Designing a minibinder against the putative N-acetyltransferase YycN

The target is YycN from Bacillales: MVTLQPMNDSAFQAYIATALPEYANEHVKSGDWAKEEAMEKADMQFKQLLPEGIRTKGHYLFSLVHNDQKIGMLWVKLTETAHDQSAFIYDIKVDEAYQGQGLGKATMTALDSFARSKGIKTIKLHVFAHNTRALSLYKKMNYQITDYYMMKKV

The starting design is an 85-residue minibinder: MTYEEYLAKRAELIAWFKEYQASGKEEIDILKGNAFILLLDGAIEYYEKNGPQSEEEERLYKENKEYYDQASAAVDRYSHKNFKF

In silico complex, binder last:
């Protein structure tokens, strides 16, 4: 069983400390940002999404807990408007040491329960095509593909 | 903030949002979008707790809910496409 434990300030800062440089480095590799500006731009963009940090309305950042151990994290945004009761998964990770133990499925099951408790009707996400393990899990959890984003070298 | 300050800020953000919608652009200023959503959410919460006290307040309350839905959808749509972790 996996429990969704709201991140405290310490857990949130630890998450941001690794997530920001990873996000910045990806934009440097793609050529979007100069290396000298990358961290400042990444910080600005995270503040755009989370202007009040872990207290930002509609955003839920969890530590995943199994047998009293933190095994990963989940970041989900709930949209609760008159015409849209949906959740979007921004980030989900099960730490490598805990993979292969059914904890991915247990995490998705806990998310389903949380979403239902909030009146959420759909859960959405993006997954990279090369992430075949995650794609298999989402298909097993009855996610349906809605779009393909495709490219071709000429 | 005073009621007059609220109305002035509301009018400013509505004008910005209408210009954004008319532009047809996908990209939205997330900071302004979130500021608009927060302003509207606070006002909606106030009227749901206290009730609108006039025909004008009832109109504002209904308009705020419509703008809240529209702005939320626009911010979410852009964010889901452009902030991938």
């Amino acid at each position: 069983m996996v429990t969704l434990q709201p991140m405290n300030d310490s857990a949130f800062q630890a998450y941001i400390a690794t997530a920001l440089p990873e996000y910045a480095n990806e934009h440097v590799k793609s050529g979007d940002w100069a290396k000298e500006e990358a961290m400042e731009k990444a910080d600005m963009q995270f503040k755009q999404l989370l202007p009040e940090g872990i207290r930002t309305k509609g955003h839920y950042l969890f530590s995943l807990v199994h047998n009293d151990q933190k095994i990963g994290m989940l970041w989900v945004k709930l949209t609760e408007t008159a015409h849209d009761q949906s959740a979007f998964i921004y980030d989900i990770k099960v730490d490598e040491a805990y993979q292969g133990q059914g904890l991915g499925k247990a995490t998705m099951t806990a998310l389903d329960s949380f979403a239902r408790s909030k009146g959420i009707k759909t859960i959405k996400l993006h997954v990279f095509a090369h992430n075949t393990r995650a794609l298999s899990l989402y298909k097993k959890m009855n996610y349906q593909i809605t779009d393909y984003y495709m490219m071709k070298k000429v | 903030m005073t009621y007059e300050e609220y109305l002035a800020k509301r009018a400013e953000l509505i004008a910005w949002f209408k210009e954004y919608q008319a532009s047809g652009k996908e990209e939205i200023d997330i900071l302004k979008g979130n500021a608009f959503i927060l302003l509207l959410d606070g006002a909606i919460e106030y009227y749901e707790k206290n009730g609108p006290q006039s025909e004008e307040e009832e109109r504002l309350y209904k308009e705020n809910k419509e703008y809240y839905d529209q702005a939320s959808a626009a911010v979410d749509r852009y964010s889901h496409k452009n902030f991938k972790f």

The site on the target combines helix residues, including Tyr23, Phe46, Gln48 and Leu49, with strands carrying Trp75, Lys77, Thr79, Phe88 and Tyr90. The binder meets it with its second and third helices and its C-terminal tail. All structures and binding outcomes here are computed predictions, not measurements. Each design is made from, and compared with, the best so far, called the reference.

1. How would binding shift if the binder took on L31F, where Leu31 in helix 2 rests against target Gln48? It would probably not shift. Phe31 keeps that contact, suggesting that either hydrophobic side chain serves. Binder Glu45 gains a salt bridge to target Lys57, but the reference stays.

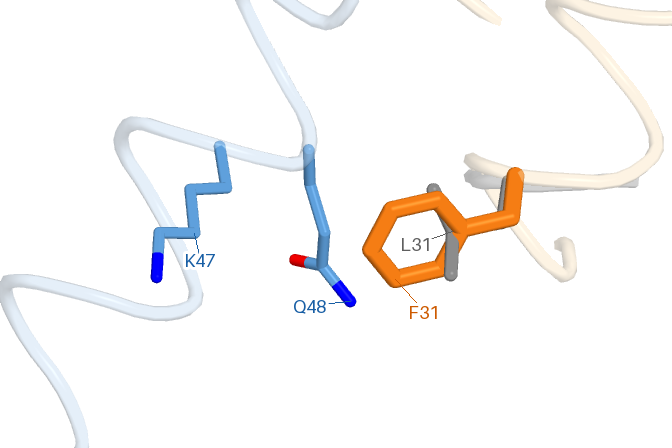
L31F beside target Lys47 and Gln48, with the old side chain gray, the new one orange and target residues blue. In every panel, a dashed line is a polar contact in that particular model; the text counts only contacts that most of the models share.

2. In helix 3, binder Asp76 forms a salt bridge with target Lys77 and a hydrogen bond with target Thr79, while binder His80 lies against target Phe88. Does D76I/H80D improve binding, or is it a liability? It is a predicted liability. The binder has no reliable placement. Isoleucine cannot make aspartate's polar bonds, a plausible cause, though either mutation could contribute.

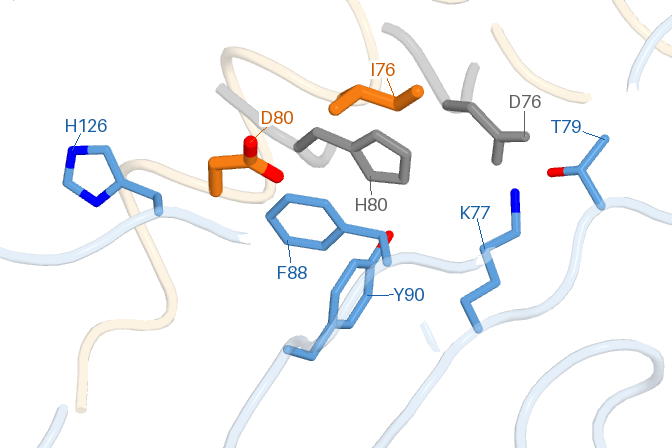
D76I/H80D near target Lys77, Thr79 and Phe88.

3. Can you say whether L38N raises binding, given that Leu38 in binder helix 2 has no lasting target contact? It does, in the prediction, and this design becomes the reference. Asn38 makes no lasting contact either, so the contacts leave the gain unexplained.

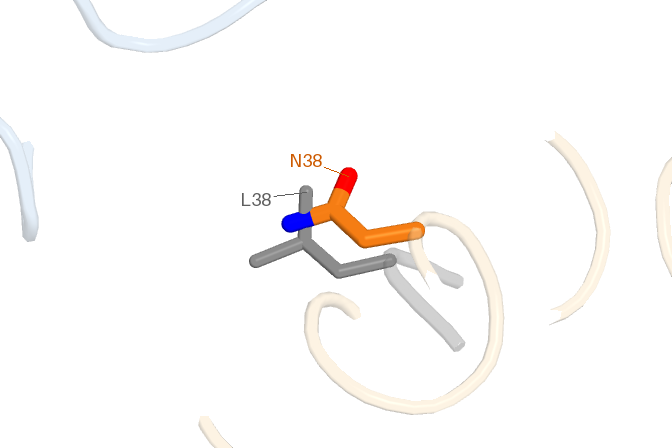
L38N, with no target residue close enough to draw.

4. Binder Phe85 nestles among target Tyr23, Phe46, Leu49, Trp75, Tyr90 and Asp91, while binder Asp76 holds target Lys77 and Thr79. How would binding shift with D76V/F85R? It would likely weaken greatly. No dependable binding arrangement emerges. Putting a charge into a largely aromatic pocket and removing the aspartate's bonds could both be costly.

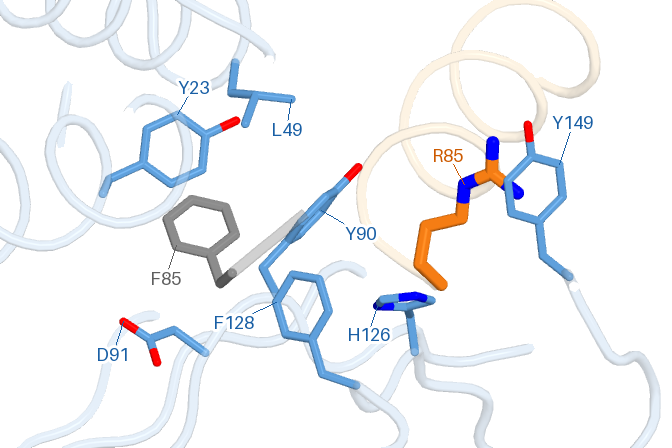
F85R laid onto the reference's pose, near target Tyr23, Leu49, Tyr90 and Asp91.

5. Is D76W/S79K an improvement or a liability, when it replaces that same aspartate and binder Ser79, which grazes target Leu49 and Tyr90? It is a severe liability for predicted binding. The binder's position becomes uncertain. Tryptophan cannot form the salt bridge, and both larger side chains may crowd the interface, but their effects cannot be separated.

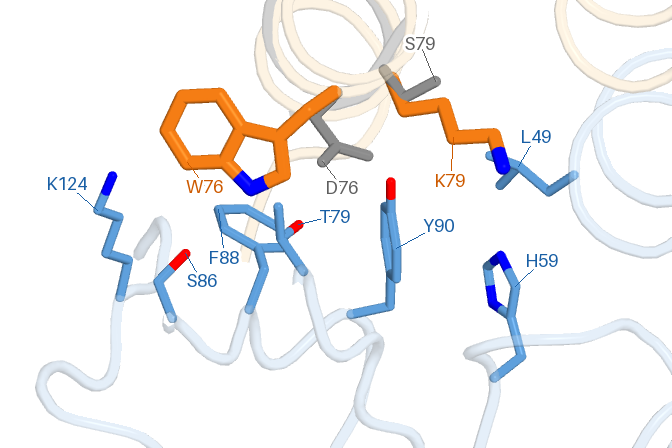
D76W/S79K laid onto the reference's pose, near target Leu49, Thr79, Phe88 and Tyr90.

6. Does E27D raise binding, at a binder loop position with no steady hold on the target? It doesn't; predicted binding is flat, and the reference stands. Asp27 also lacks a partner, so shortening the side chain while keeping its charge probably matters little.

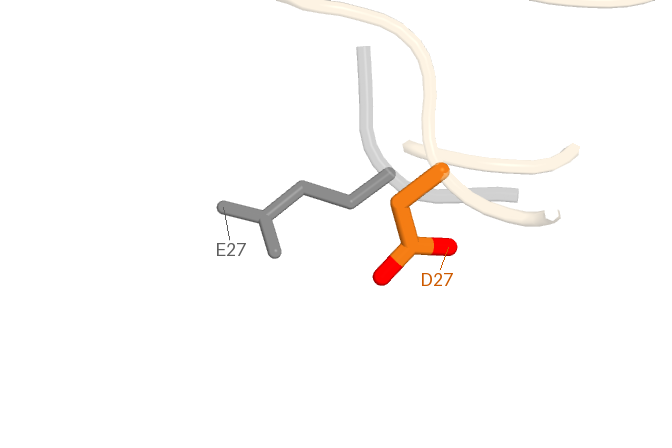
E27D, with no target residue near enough to show.

7. Binder Asp76 bonds to target Lys77 and Thr79, but also sits near the like charge of target Asp84. How would binding shift with D76T alone? It would likely weaken sharply. The binder cannot be placed with confidence. Any relief from repulsion seems to be outweighed by losing the salt bridge.

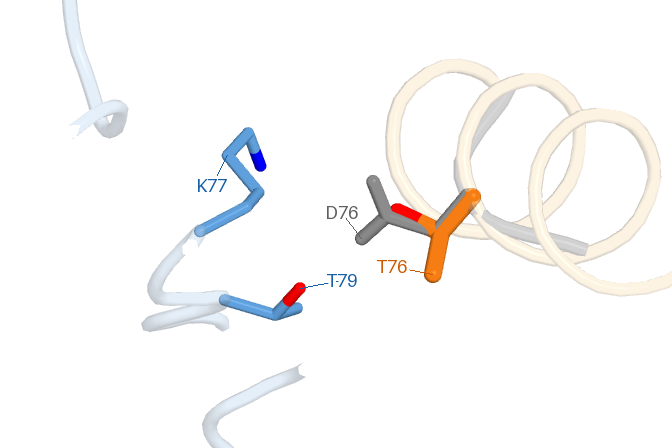
D76T laid onto the reference's pose, beside target Lys77 and Thr79.

8. Does D76E, which keeps the negative charge facing target Lys77 and Thr79, help or hurt? It is predicted to hurt binding badly. Again there is no reliable pose. Charge alone appears insufficient: glutamate's extra methylene may carry the carboxylate beyond the spot where it can engage both partners.

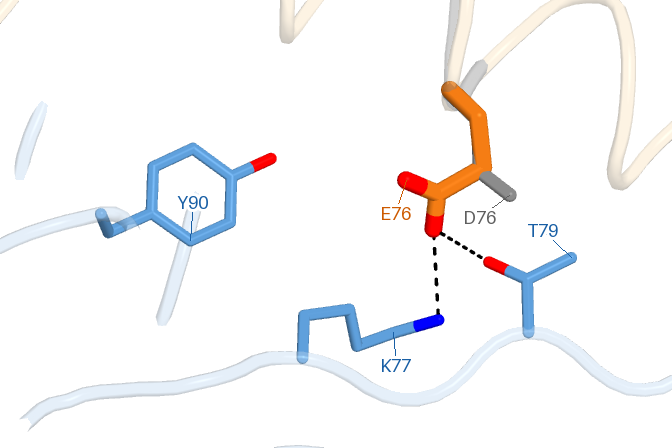
D76E near target Lys77, Thr79 and Tyr90.

9. Binder Asp41 in helix 2 forms a salt bridge with target Lys57, and binder Asn82 in helix 3 brushes target Gln45 and Gln48. Would you say D41Y/N82K raises binding? It does, as modelled, and both mutations join the reference. Tyr41 lies against target Lys57, Lys82 only skims target Tyr23, Gln45 and Gln48, and binder Ile30 loosens its contact with that Gln48. A ring along lysine's hydrocarbon stem may replace the salt bridge well, but neither mutation is tested alone.

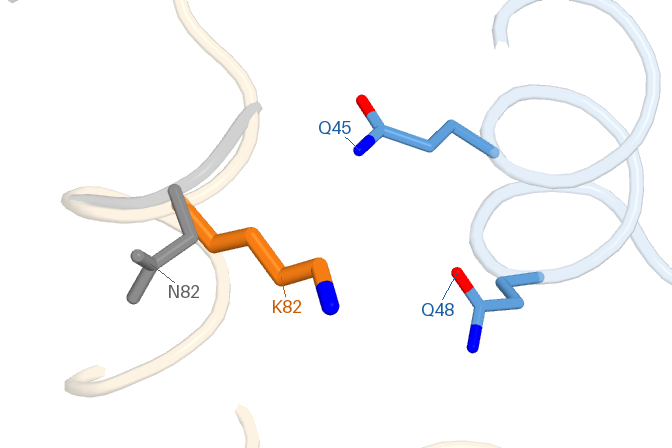
N82K beside target Gln45 and Gln48.

10. How would binding respond to I30A/F85L, with binder Ile30 now just grazing target Gln48 and binder Phe85 filling the aromatic pocket? It would probably fall steeply. No trustworthy pose remains. Leucine is hydrophobic but may not fill the pocket as a ring does, although trimming Ile30 could also matter.

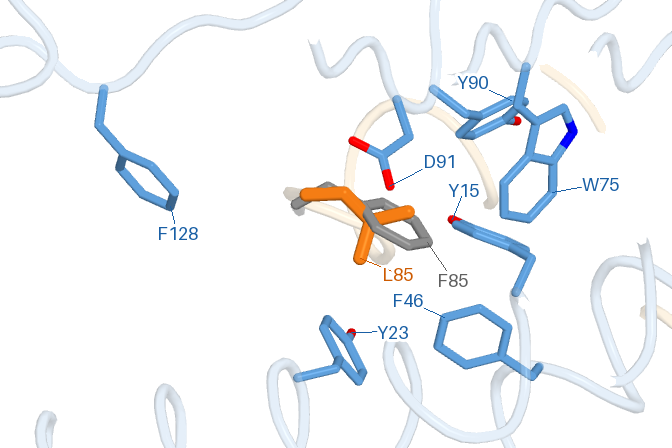
F85L among target Tyr23, Phe46, Trp75 and Tyr90.

11. Binder His80 leans on target Phe88, and binder Lys82 lightly touches target Tyr23, Gln45 and Gln48. Does H80W/K82T improve binding, or is it a liability? It is expected to be a major liability. The binder's placement is unclear. Tryptophan may be too bulky here, though the loss of lysine could share the blame.

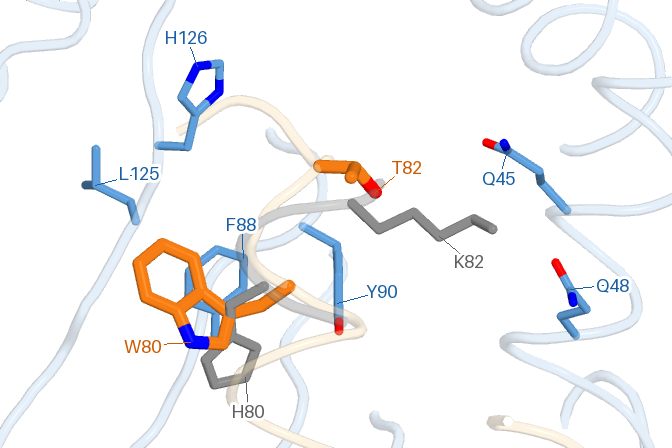
H80W/K82T laid onto the reference's pose, near target Gln45, Gln48, Phe88 and Tyr90.

12. Does A73L raise binding, where the small Ala73 in binder helix 3 makes no consistent target contact? It does, by prediction, and the mutation is carried forward. Leu73 reaches target Thr81 and Asp84, so the longer side chain probably adds packing across a gap that alanine leaves open.

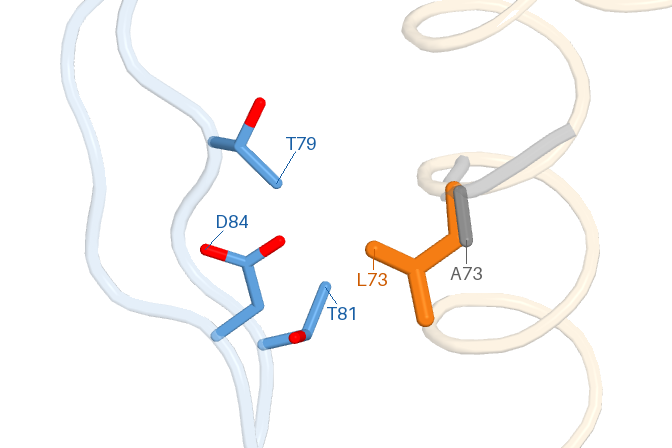
A73L near target Thr79, Thr81 and Asp84.

13. How would binding shift with A35L, when Ala35 in binder helix 2 likewise lacks a steady contact? It would likely weaken. Leu35 finds no partner. Binder Asn34 gains a hydrogen bond to the backbone of target Gln48, but binder Leu31 loses its packing there, hinting that the added bulk changes how the helix sits.

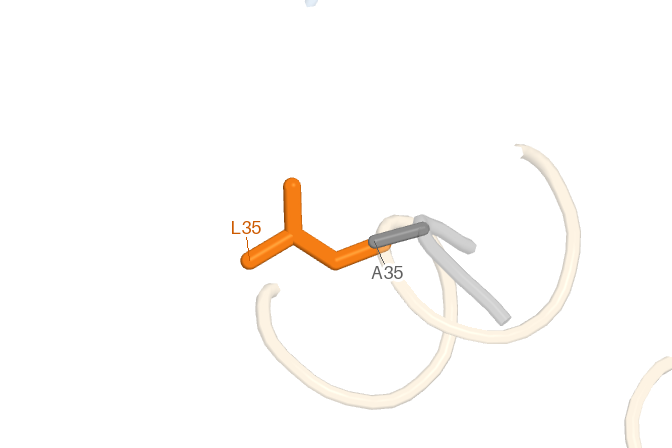
A35L, with no target residue close enough to draw.

14. Is E27D/A35L a help or a liability, given that neither original residue steadily touches the target? It is a liability for computed binding. Asp27 remains unengaged, while Leu35 now meets target Pro51 and binder Asn34 again bonds to the backbone of target Gln48. The single mutations point to A35L as the likelier cause, despite its new contact.

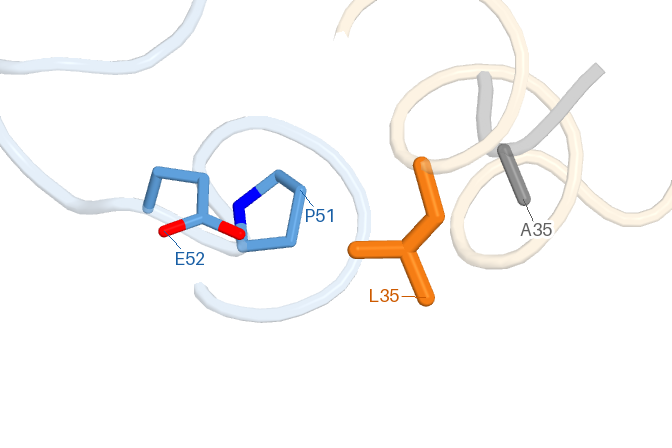
A35L beside target Pro51 and Glu52.

15. Can you say whether E27D/P52I raises binding, by changing two binder loop residues with no lasting target contacts? It doesn't; it lowers predicted binding. Neither new residue engages the target, though binder Lys82 gains a hydrogen bond to target Gln48. The contacts do not explain the loss. Since E27D alone is neutral in an earlier reference, losing a proline that shapes the loop may be responsible.

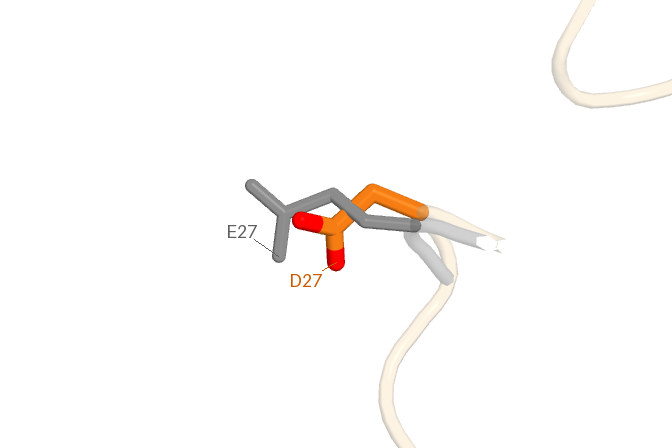
E27D, with no target residue near enough to show.

16. In helix 3, binder Ser72 just reaches target Thr81, and binder His80 rests on target Phe88. How would binding shift with S72T/H80Q? It would probably strengthen, and both mutations are kept. Thr72 settles against target Thr81, while Gln80 retains the contact with target Phe88 and adds a hydrogen bond to target Lys124. Threonine's extra methyl and glutamine's flexible amide may both help, in unknown shares.

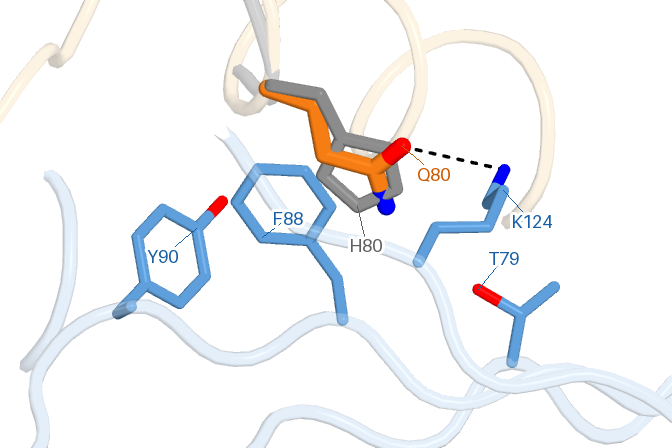
H80Q near target Thr79, Phe88, Tyr90 and Lys124.

The best design overall carries L38N/D41Y/S72T/A73L/H80Q/N82K and is predicted to bind far better than the start, with a confidently modelled interface. Its sequence is: MTYEEYLAKRAELIAWFKEYQASGKEEIDILKGNAFINLLYGAIEYYEKNGPQSEEEERLYKENKEYYDQATLAVDRYSQKKFKF

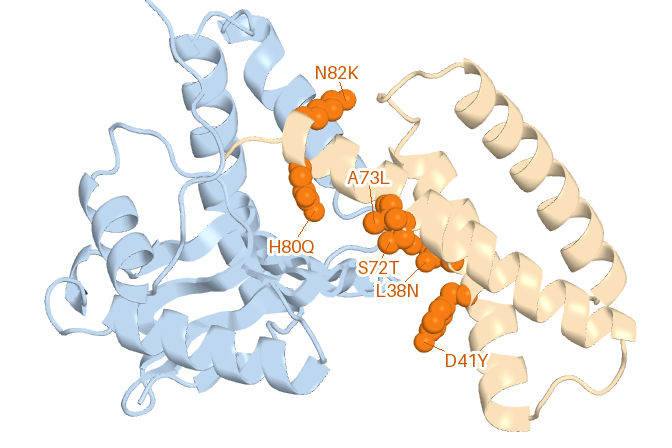
The final complex, with the target pale blue, the binder pale orange and side chains that differ from the start as orange spheres.

What, then, does this target want from a binder? The predictions favor two anchors. One is aspartate at binder position 76, bonded to target Lys77 and Thr79, where even glutamate is no substitute. The other appears to be binder Phe85 in the aromatic pocket, though it is only ever changed alongside another residue. Beside it, binder Phe83 covers target Gln45 and Leu49, and binder Lys84 meets target His126.

Along helix 3, the predictions favor medium-sized side chains that reach target Thr81, namely Thr72 and Leu73, and a polar Gln80 that touches both target Phe88 and Lys124. Binder Asp69 adds a hydrogen bond to the backbone of target Ala82. Binder Tyr41 and Tyr68 engage target Lys57, the hydrophobic binder residues Ile30 and Leu31 cover target Gln48, and binder Asn38 is preferred without any steady contact. The predictions argue against replacing either anchor or putting leucine at binder position 35 and, less certainly, against tryptophan at 80 or removing binder Pro52.